Biochemist: This site on the RNase III domain of Nitrosomonas europaea ribonuclease 3 mixes arginines and glutamates with small residues that offer little to grip. How does an antibody Fv match such a polar surface?

The target: YAVFLQKLGYTFKQPDLLREALTHRSLGFPNNERFEFLGDSVLNCAVSTLLFKRFPSLPEGDLTRLRANFVNQQALHRLASALGIGELILLGEGERKSGGHHRPSILANAVEAIIGAIYLESG

The starting Fv: VH: QVQLVQSGAEVKKPGASVKVSCKASGYDFIGDLMNWVRQAPGQGLEWMGEIYPEDGHAYYDEKFQGRVTMTRDTSISTAYMELSRLRSDDTAVYYCAREEDTPDGALDYWGQGTTVTVSS VL: DIQMTQSPSFLSASVGDRVTITCRASQSISSYLAWYQQKPEKAPKRLIYKASNLDSGVPSRFSGSGSGTEFTLTISSLQPEDFATYYCQQDQKKPRTFGQGTKLEIK

This is the structural model for those sequences.
């Protein structure tokens, strides 16, 4: 946790939010699916805002393609790997045995879930 | 278009091994999981296991643990399933099936099946 | 492991009939259920994923519903090409498990 929290640059006041954001659906309910839903919206909004301000001359189609490069599964998986999320993710026994802690979709969704949890706590 | 083409039918004796191949095309082979499912004559579908071609990590149903090995060759987009110490009740059609690496990733594309007959 | 139980195991029906196949899970699988159609000597074909989403190219007479432990596949007006065996499969936990199948035959 300590190394992860240092890399993340955000300290949760409610540690249970981070734990839920790291809980894959293979453990049942509660899990990170609702946090992922929220975090997907927050991430797209934040990236769209930055691109809108940074590239005032780009048309909407180009902005949409550029946003996709920042929020796609491959990009989020790279971020998850840099943050060491695979070591922290909570998986059901079968999912972990199948290598789920390295799975791009699982790790990318966890990034979005963490973003959602941060948003719930800080606004 | 996604396509999975499997190797041809095999006839084996009890105690032998069989290795079935599944050549994939039309998608990013290393990015999605490959599952193996078998079906004995007149019976239902039986999940055997999966492999993630990117890293080669495989996971097997406990019924086959110790007898099954799943591998791949990413240079030719081909997955393999090898079943050893064959018994007559291993007579079945063996399918490969893709699982897209997404939350919606049930087995969406299937190979044509490979019939393996084990008889003495 | 999550057991999947289908009912009925066998169904005889006529063209134009409405048929319903049920699938029950031994524990909650949320909505992580798929339905497959298999014709004789052919590979299974996915019809429905995540309980209710129709695959591309699947006729609208097929529909899926349910969540938790109880799921239904409905064919609203049976066509000659729908006579096949149908399987449910849970995708909540590994190992993946299938129902035992429902064979749908023409009357």
């Amino acid at each position: 946790y300590a190394v992860f929290l240092q890399k993340l640059g955000y300290t949760f006041k409610q540690p249970d939010l981070l734990r839920e954001a790291l809980t894959h659906r293979s453990l049942g309910f509660p899990n990170n699916e609702r946090f992922e839903f929220l975090g997907d919206s927050v991430l797209n909004c934040a990236v769209s805002t930055l691109l809108f301000k940074r590239f005032p001359s780009l048309p909407e189609g180009d902005l949409t393609r550029l946003r996709a490069n920042f929020v796609n599964q491959q990009a989020l998986h790279r971020l998850a790997s840099a943050l060491g999320i695979g070591e922290l993710i909570l998986l059901g026994e079968g999912e972990r045995k199948s290598g789920g802690h390295h799975r791009p979709s699982i790790l990318a969704n966890a990034v979005e879930a963490i973003i959602g949890a941060i948003y719930l706590e800080s606004g | 278009q996604v396509q999975l083409v499997q190797s041809g039918a095999e006839v084996k004796k009890p105690g032998a091994s069989v290795k079935v191949s599944c050549k994939a095309s039309g998608y990013d082979f290393i990015g999605d999981l490959m599952n193996w499912v078998r079906q004995a004559p007149g019976q239902g579908l039986e999940w055997m296991g999966e492999i993630y071609p990117e890293d080669g990590h495989a996971y097997y149903d406990e019924k086959f643990q110790g007898r099954v090995t799943m591998t791949r060759d990413t240079s030719i987009s081909t997955a393999y399933m090898e079943l050893s110490r064959l018994r007559s009740d291993d007579t079945a059609v063996y399918y490969c099936a893709r699982e897209e690496d997404t939350p919606d990733g049930a087995l969406d594309y299937w190979g044509q099946g490979t019939t393996v007959t084990v008889s003495s | 492991d999550i057991q999947m139980t289908q009912s009925p195991s066998f169904l005889s029906a006529s063209v134009g009939d409405r048929v319903t196949i049920t699938c029950r899970a031994s524990q909650s699988i949320s909505s992580y259920l798929a339905w497959y159609q298999q014709k004789p000597e052919k590979a299974p074909k996915r019809l429905i994923y995540k309980a209710s989403n129709l695959d591309s190219g699947v006729p609208s007479r097929f529909s899926g519903s349910g969540s938790g432990t109880e799921f239904t596949l409905t064919i609203s007006s049976l066509q000659p090409e729908d006579f096949a065996t149908y399987y449910c499969q849970q995708d909540q936990k590994k190992p993946r498990t299938f129902g035992q199948g429902t064979k749908l035959e023409i009357k």

Structural biologist: Every structure and outcome here is computed, and none has experimental support. Numbering is sequential along each chain. Binder residues carry HC or LC, for heavy or light chain; the others are the target's. Each mutant is built on, and compared with, the best so far, our working design.

Biochemist: HC P103, in CDR-H3, only grazes R25 and N109. How does HC P103->R bind?

Structural biologist: More tightly, by prediction, so it becomes the working design. The arginine forms a salt bridge with E36, though freeing the loop from proline may matter as much as the charge.

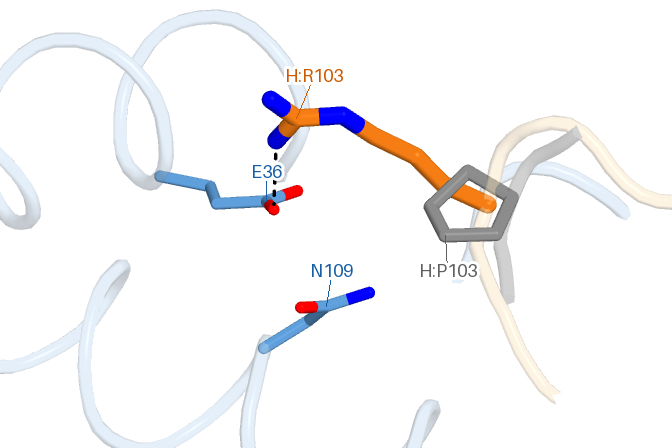
HC P103->R near E36 and N109, with the old side chain gray, the new one orange and target residues blue. Only one of the repeated predictions is pictured each time, with dashes for its possible hydrogen bonds; some don't hold up in repeat predictions, and the text doesn't count them.

Biochemist: In CDR-H2, HC E54 and HC D55 lack steady contacts, while HC H57 hydrogen-bonds to the K97 backbone and lies against S98 and G99. Would HC E54->Y/D55->K/H57->D hold more firmly?

Structural biologist: No, about as firmly in the model, so it is set aside. The tyrosine and lysine reach H102, but the aspartate loses the K97 bond. Gains and losses may cancel.

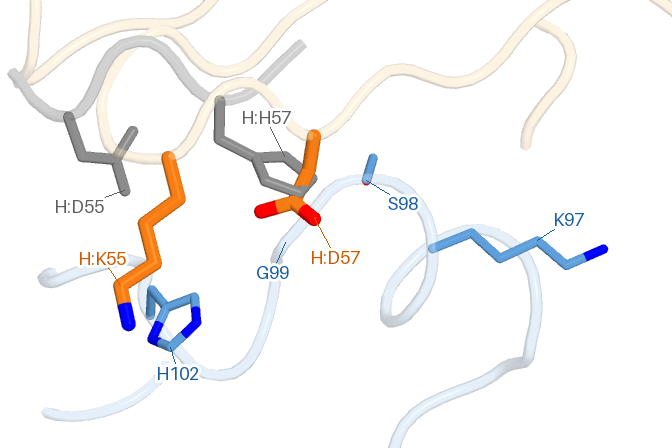
HC H57->D/D55->K with target K97, S98, G99 and H102.

Biochemist: HC Y59 rests on G94, K97 and S98. Does HC Y59->Q strengthen or weaken the complex?

Structural biologist: It probably weakens the predicted complex, and tyrosine stays. Glutamine still meets K97 and S98 but misses G94, suggesting that a broad ring covers this helix better.

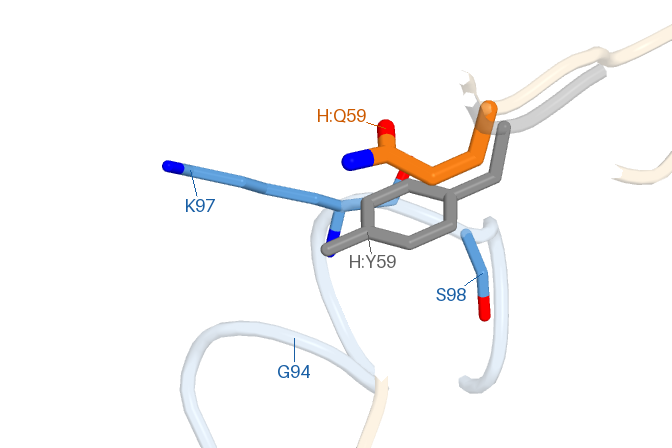
HC Y59->Q with target G94, K97 and S98.

Biochemist: In CDR-L3, LC Q92 hydrogen-bonds to the R25 backbone, and LC R96 sits near that arginine's like charge. How does LC Q92->L/R96->L compare?

Structural biologist: It is predicted to bind far more weakly and is dropped. No reliable pose emerges, so contacts cannot explain the loss, and neither leucine can be blamed alone.

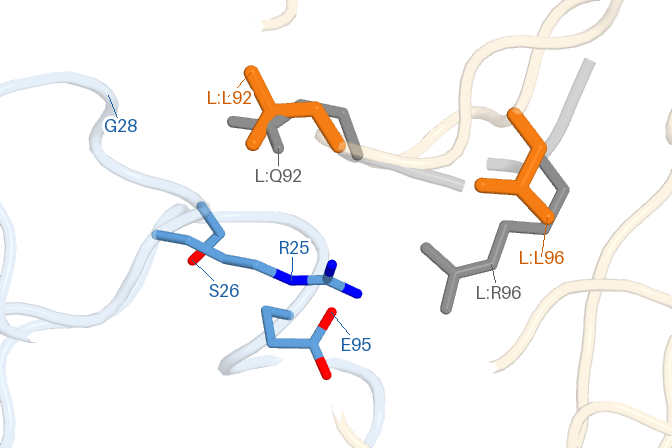
LC Q92->L/R96->L with target R25, S26, G28 and E95.

Biochemist: LC K94 touches G94, pairs with E95 and hydrogen-bonds to S98, close to the positive target R103. Would LC Q92->S/K94->R, which also replaces that R25-binding glutamine, grip harder?

Structural biologist: No, the computed grip is about the same, and we keep neither. Arginine preserves the E95 and S98 bonds, while serine merely brushes R25 and S26. Either long cation seems to suit E95.

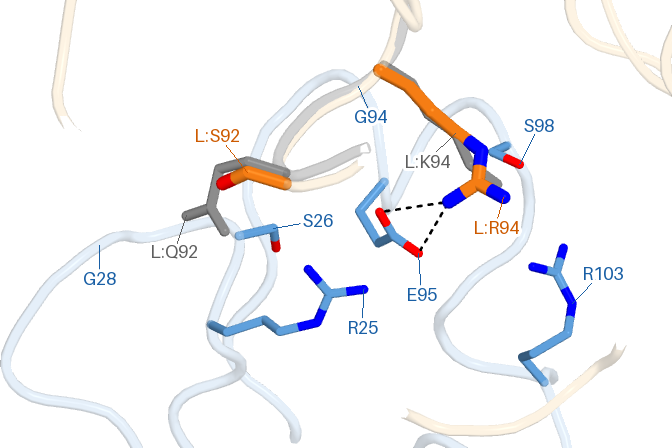
LC K94->R/Q92->S with target R25, S26, E95 and S98.

Biochemist: HC L33 leans on target R103, HC H57 binds the K97 backbone, and the LC D91 backbone bonds to R25. What does HC L33->D/H57->S with LC D91->Q do to the complex?

Structural biologist: It weakens it in the prediction and is discarded. HC D33 gains a salt bridge to target R103 and the R25 bond survives, but the serine loses K97 and HC D101 loses its hydrogen bonds to S105. The new ion pair apparently cannot repay those losses.

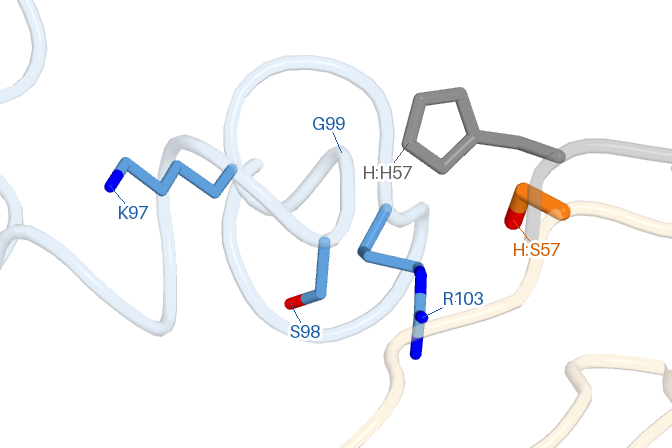
HC H57->S with target K97, S98, G99 and R103.

Biochemist: HC H57 and HC Y59 together cover G94 and K97 through G99. How does HC H57->T/Y59->D bind?

Structural biologist: Far more weakly, the model says, so the working design stands. There is no trustworthy pose to inspect, but removing both rings may strip the cover from this stretch.

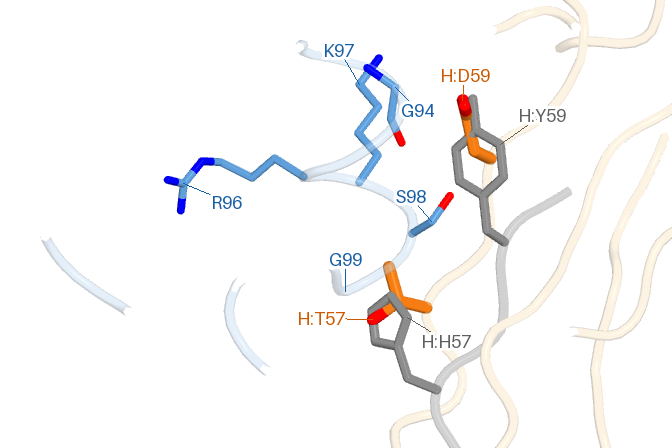
HC H57->T/Y59->D with target G94, K97, S98 and G99.

Biochemist: HC Y52 contacts target R103 and P104, LC Y32 lies against R25 and hydrogen-bonds to E33, and LC K94 pairs with E95. Would HC Y52->I with LC Y32->V/K94->S hold on better?

Structural biologist: No, the predicted hold is weaker, and we leave it. The pose shifts. Isoleucine keeps its neighbours and adds H102, but valine loses touch and serine gives up E95. The shorter LC side chains plausibly cannot reach their glutamates.

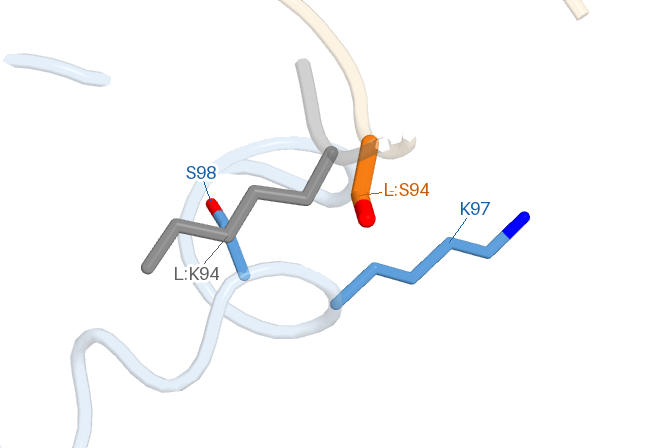
LC K94->S with target K97 and S98, the old binder laid onto the new pose.

Biochemist: HC E50 only skims S98 and target R103, HC L33 touches that arginine, and HC Y59 covers the helix around K97. Does HC L33->E/E50->Y/Y59->Q strengthen or weaken binding?

Structural biologist: It greatly weakens predicted binding and is rejected. Without a dependable pose, the cause is unclear. The glutamine alone looks milder, so the other mutations probably contribute.

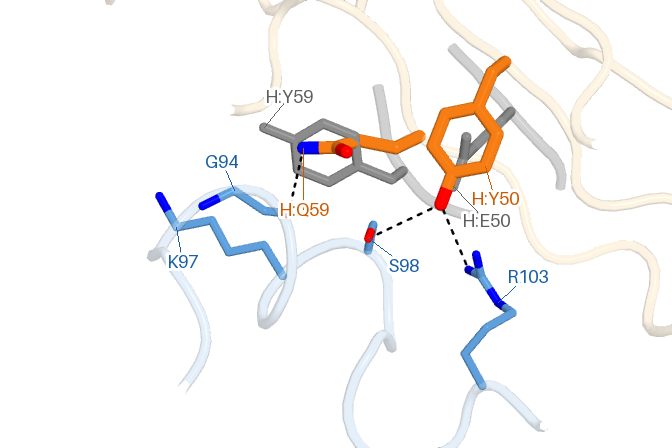
HC Y59->Q/E50->Y with target G94, K97, S98 and R103.

Biochemist: HC R103 pairs with E36, HC H57 bonds to K97, and HC E50 hardly meets the target. How does HC E50->L/H57->Y/R103->D compare?

Structural biologist: Modelled binding is about equal, so nothing carries forward. Tyrosine keeps the K97 bond, leucine grazes S98, and aspartate trades E36 for a hydrogen bond to H24 and a salt bridge to R25. That loop position can apparently find a partner with either charge.

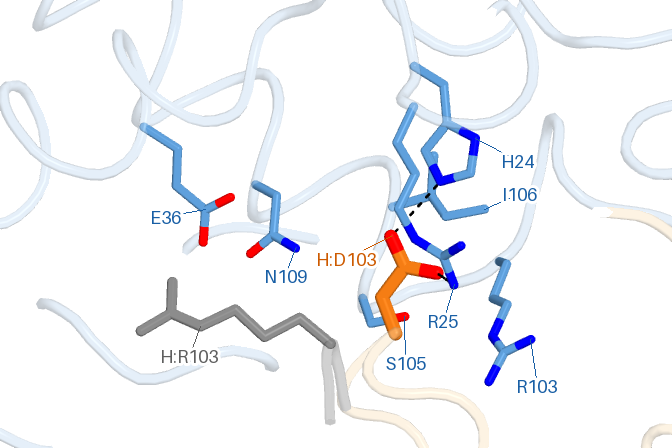
HC R103->D with target H24, R25 and E36.

Biochemist: Given those faint contacts of HC E50 with S98 and target R103, would HC E50->N alone hold more firmly?

Structural biologist: No, less firmly by prediction, and it is not kept. Asparagine makes no lasting contact, HC L33 leaves target R103, and HC D101 pairs with that arginine but loses the S105 backbone. The glutamate may help position its neighbours.

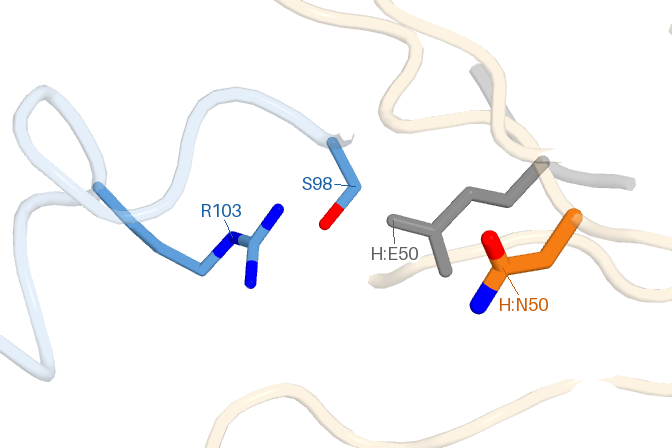
HC E50->N with target S98 and R103.

Biochemist: And does HC E50->S, at that same lightly touching position, strengthen or weaken the complex?

Structural biologist: It weakens the computed complex, so glutamate stays. Despite new contacts around E33, neighbours lose some with S98, G99 and S105. Since leucine is tolerated, at least in combination, filling this space may matter more than charge.

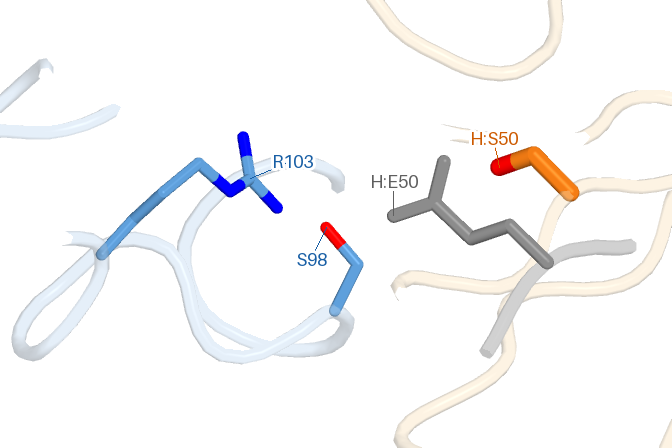
HC E50->S with target S98 and R103.

Biochemist: LC Y32, in CDR-L1, spans R25 and E33, hydrogen-bonding to the latter. How does LC Y32->R bind?

Structural biologist: Far more weakly in the prediction, with no credible pose, so tyrosine remains. Arginine might suit E33 but would probably repel R25, whereas a neutral ring with a hydroxyl can serve both.

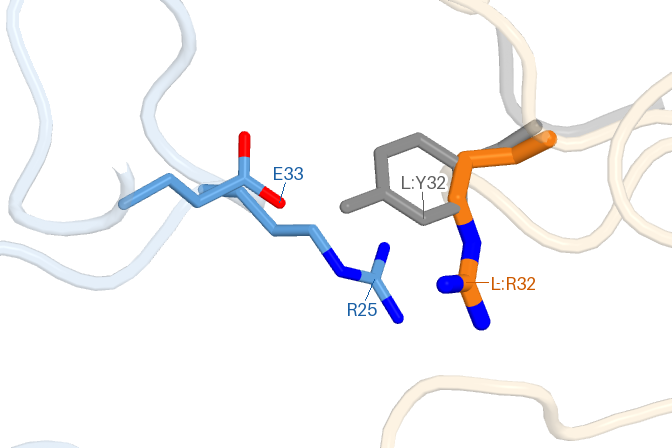
LC Y32->R with target R25 and E33.

Biochemist: Would LC Q92->W, replacing the glutamine that bonds to the R25 backbone, give a firmer hold?

Structural biologist: No, the predicted hold is probably looser, and we pass it over. Tryptophan settles against R25 and F29 but forfeits the hydrogen bond. Serine loses that too without evident cost in its double mutant, so bulk may be the trouble.

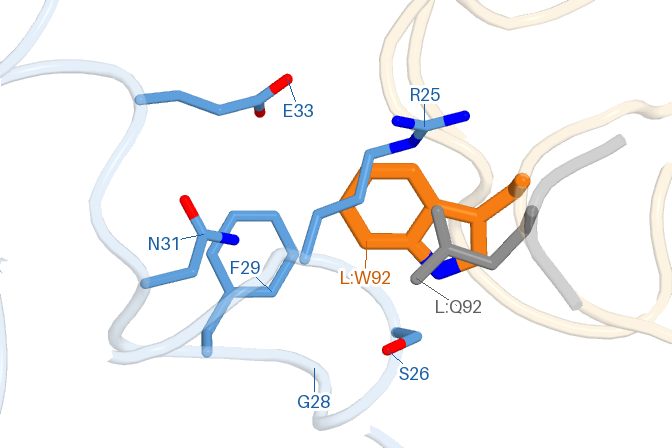
LC Q92->W with target R25, S26, G28 and F29.

Biochemist: HC D55 has no steady partner, HC H57 bonds to K97, and HC T102 just brushes S105. Does HC D55->K/H57->D/T102->G strengthen or weaken the complex?

Structural biologist: It strengthens it in the model and becomes the working design. Lysine lies against target H102 and aspartate hydrogen-bonds to it, although HC R103 loses E36. Glycine still only brushes S105 but may relax CDR-H3. The same CDR-H2 pair gives no gain alongside HC E54->Y, so context seems to matter.

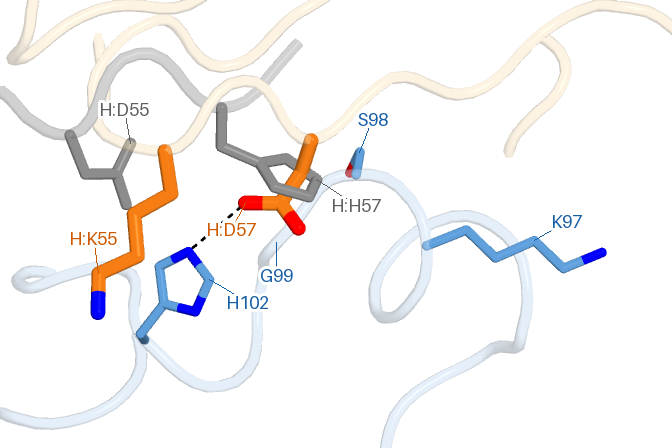
HC H57->D/D55->K with target K97, S98, G99 and H102.

Biochemist: Now HC E54 grazes target H102, HC R103 has no stable partner, and LC K94 still binds E95 and S98. How does HC E54->Y/R103->D with LC K94->R bind?

Structural biologist: Slightly more tightly, by prediction, and all three carry forward. Tyrosine rests on target H102, which loses its bond to HC D57. Arginine keeps E95 and S98, and the new aspartate has no steady contact. Ring packing may help, as may new hydrogen bonds from HC D101 to Q73 and LC Q92 to R25.

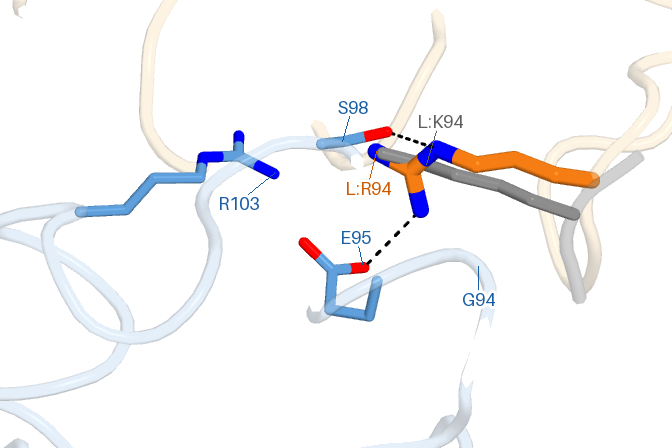
LC K94->R with target G94, E95, S98 and R103.

Biochemist: HC G31, in CDR-H1, makes no consistent contact. Would HC G31->Y hold the target more firmly?

Structural biologist: Yes, more firmly in the model, and it joins the working design. The ring lies against P104, and HC Y52 gains a hydrogen bond to the target H102 backbone. Proline offers a nonpolar face that an aromatic ring probably covers well.

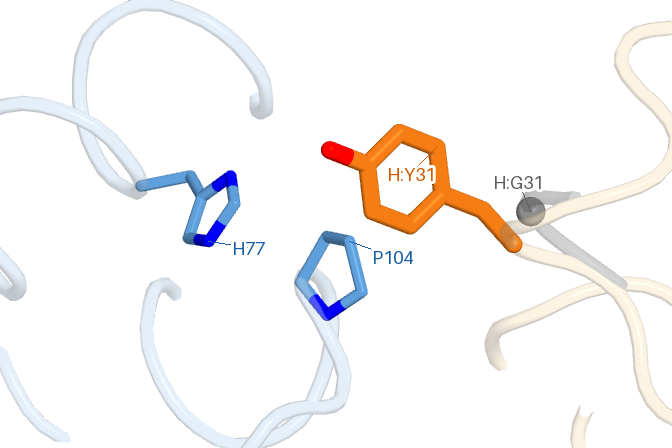
HC G31->Y with target H77 and P104.

Biochemist: The HC G102 backbone now hydrogen-bonds to S105, while HC L107 has no regular target contact. Does HC G102->S/L107->M strengthen or weaken the complex?

Structural biologist: It slightly strengthens the predicted complex, and both are kept. Serine only skims target R103 and S105, and methionine finds no partner. However, HC D103 now bonds to H24 and LC D91 forms a salt bridge with R25, so the benefit may come indirectly through loop shape.

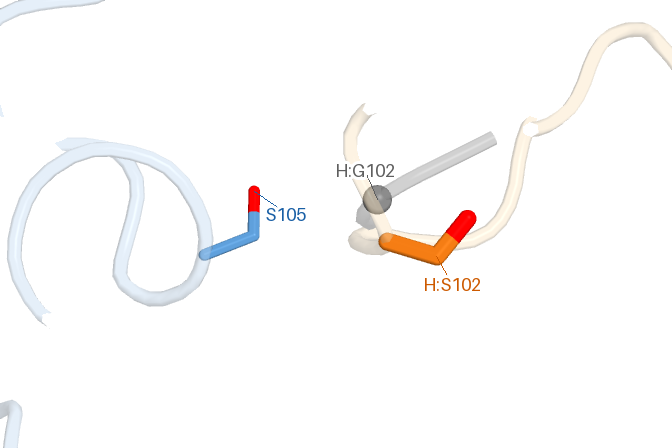
HC G102->S with target S105.

Biochemist: Which design comes out best overall?

Structural biologist: That one, which has a confidently modelled interface and is predicted to bind far better than the start: VH: QVQLVQSGAEVKKPGASVKVSCKASGYDFIYDLMNWVRQAPGQGLEWMGEIYPYKGDAYYDEKFQGRVTMTRDTSISTAYMELSRLRSDDTAVYYCAREEDSDDGAMDYWGQGTTVTVSS VL: DIQMTQSPSFLSASVGDRVTITCRASQSISSYLAWYQQKPEKAPKRLIYKASNLDSGVPSRFSGSGSGTEFTLTISSLQPEDFATYYCQQDQKRPRTFGQGTKLEIK

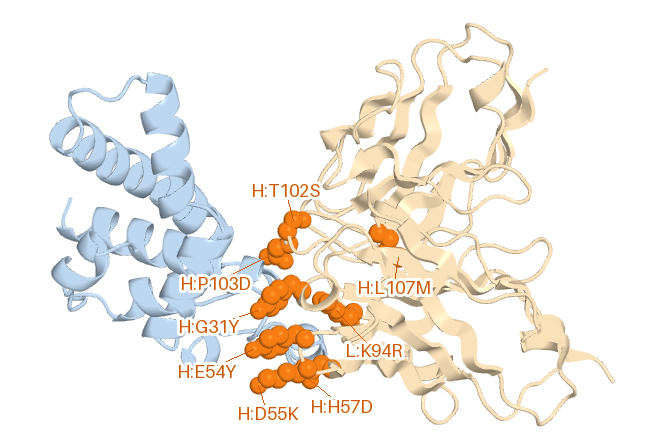
The whole final complex, target pale blue and binder pale orange, with side chains that differ from the start as orange spheres.

Biochemist: So what does this target want from a binder?

Structural biologist: The predictions favor tyrosines over its exposed surfaces: HC Y31 on P104, HC Y52 and HC Y54 around H102, HC Y59 on G94 and K97, and LC Y32 across R25 and E33. They also favor locally matched charges, with HC D101 at target R103 and S105, HC D103 and LC D91 at R25, and lysine or arginine at LC position 94 for E95. LC Q92 adds hydrogen bonds to R25, while HC K55 and HC D57, supported only in combination, line the stretch from S98 to H102.

They argue against a positive charge at LC position 32 and small polar replacements for HC E50, and probably against a bulky ring at LC position 92 or giving up the ring of HC Y59.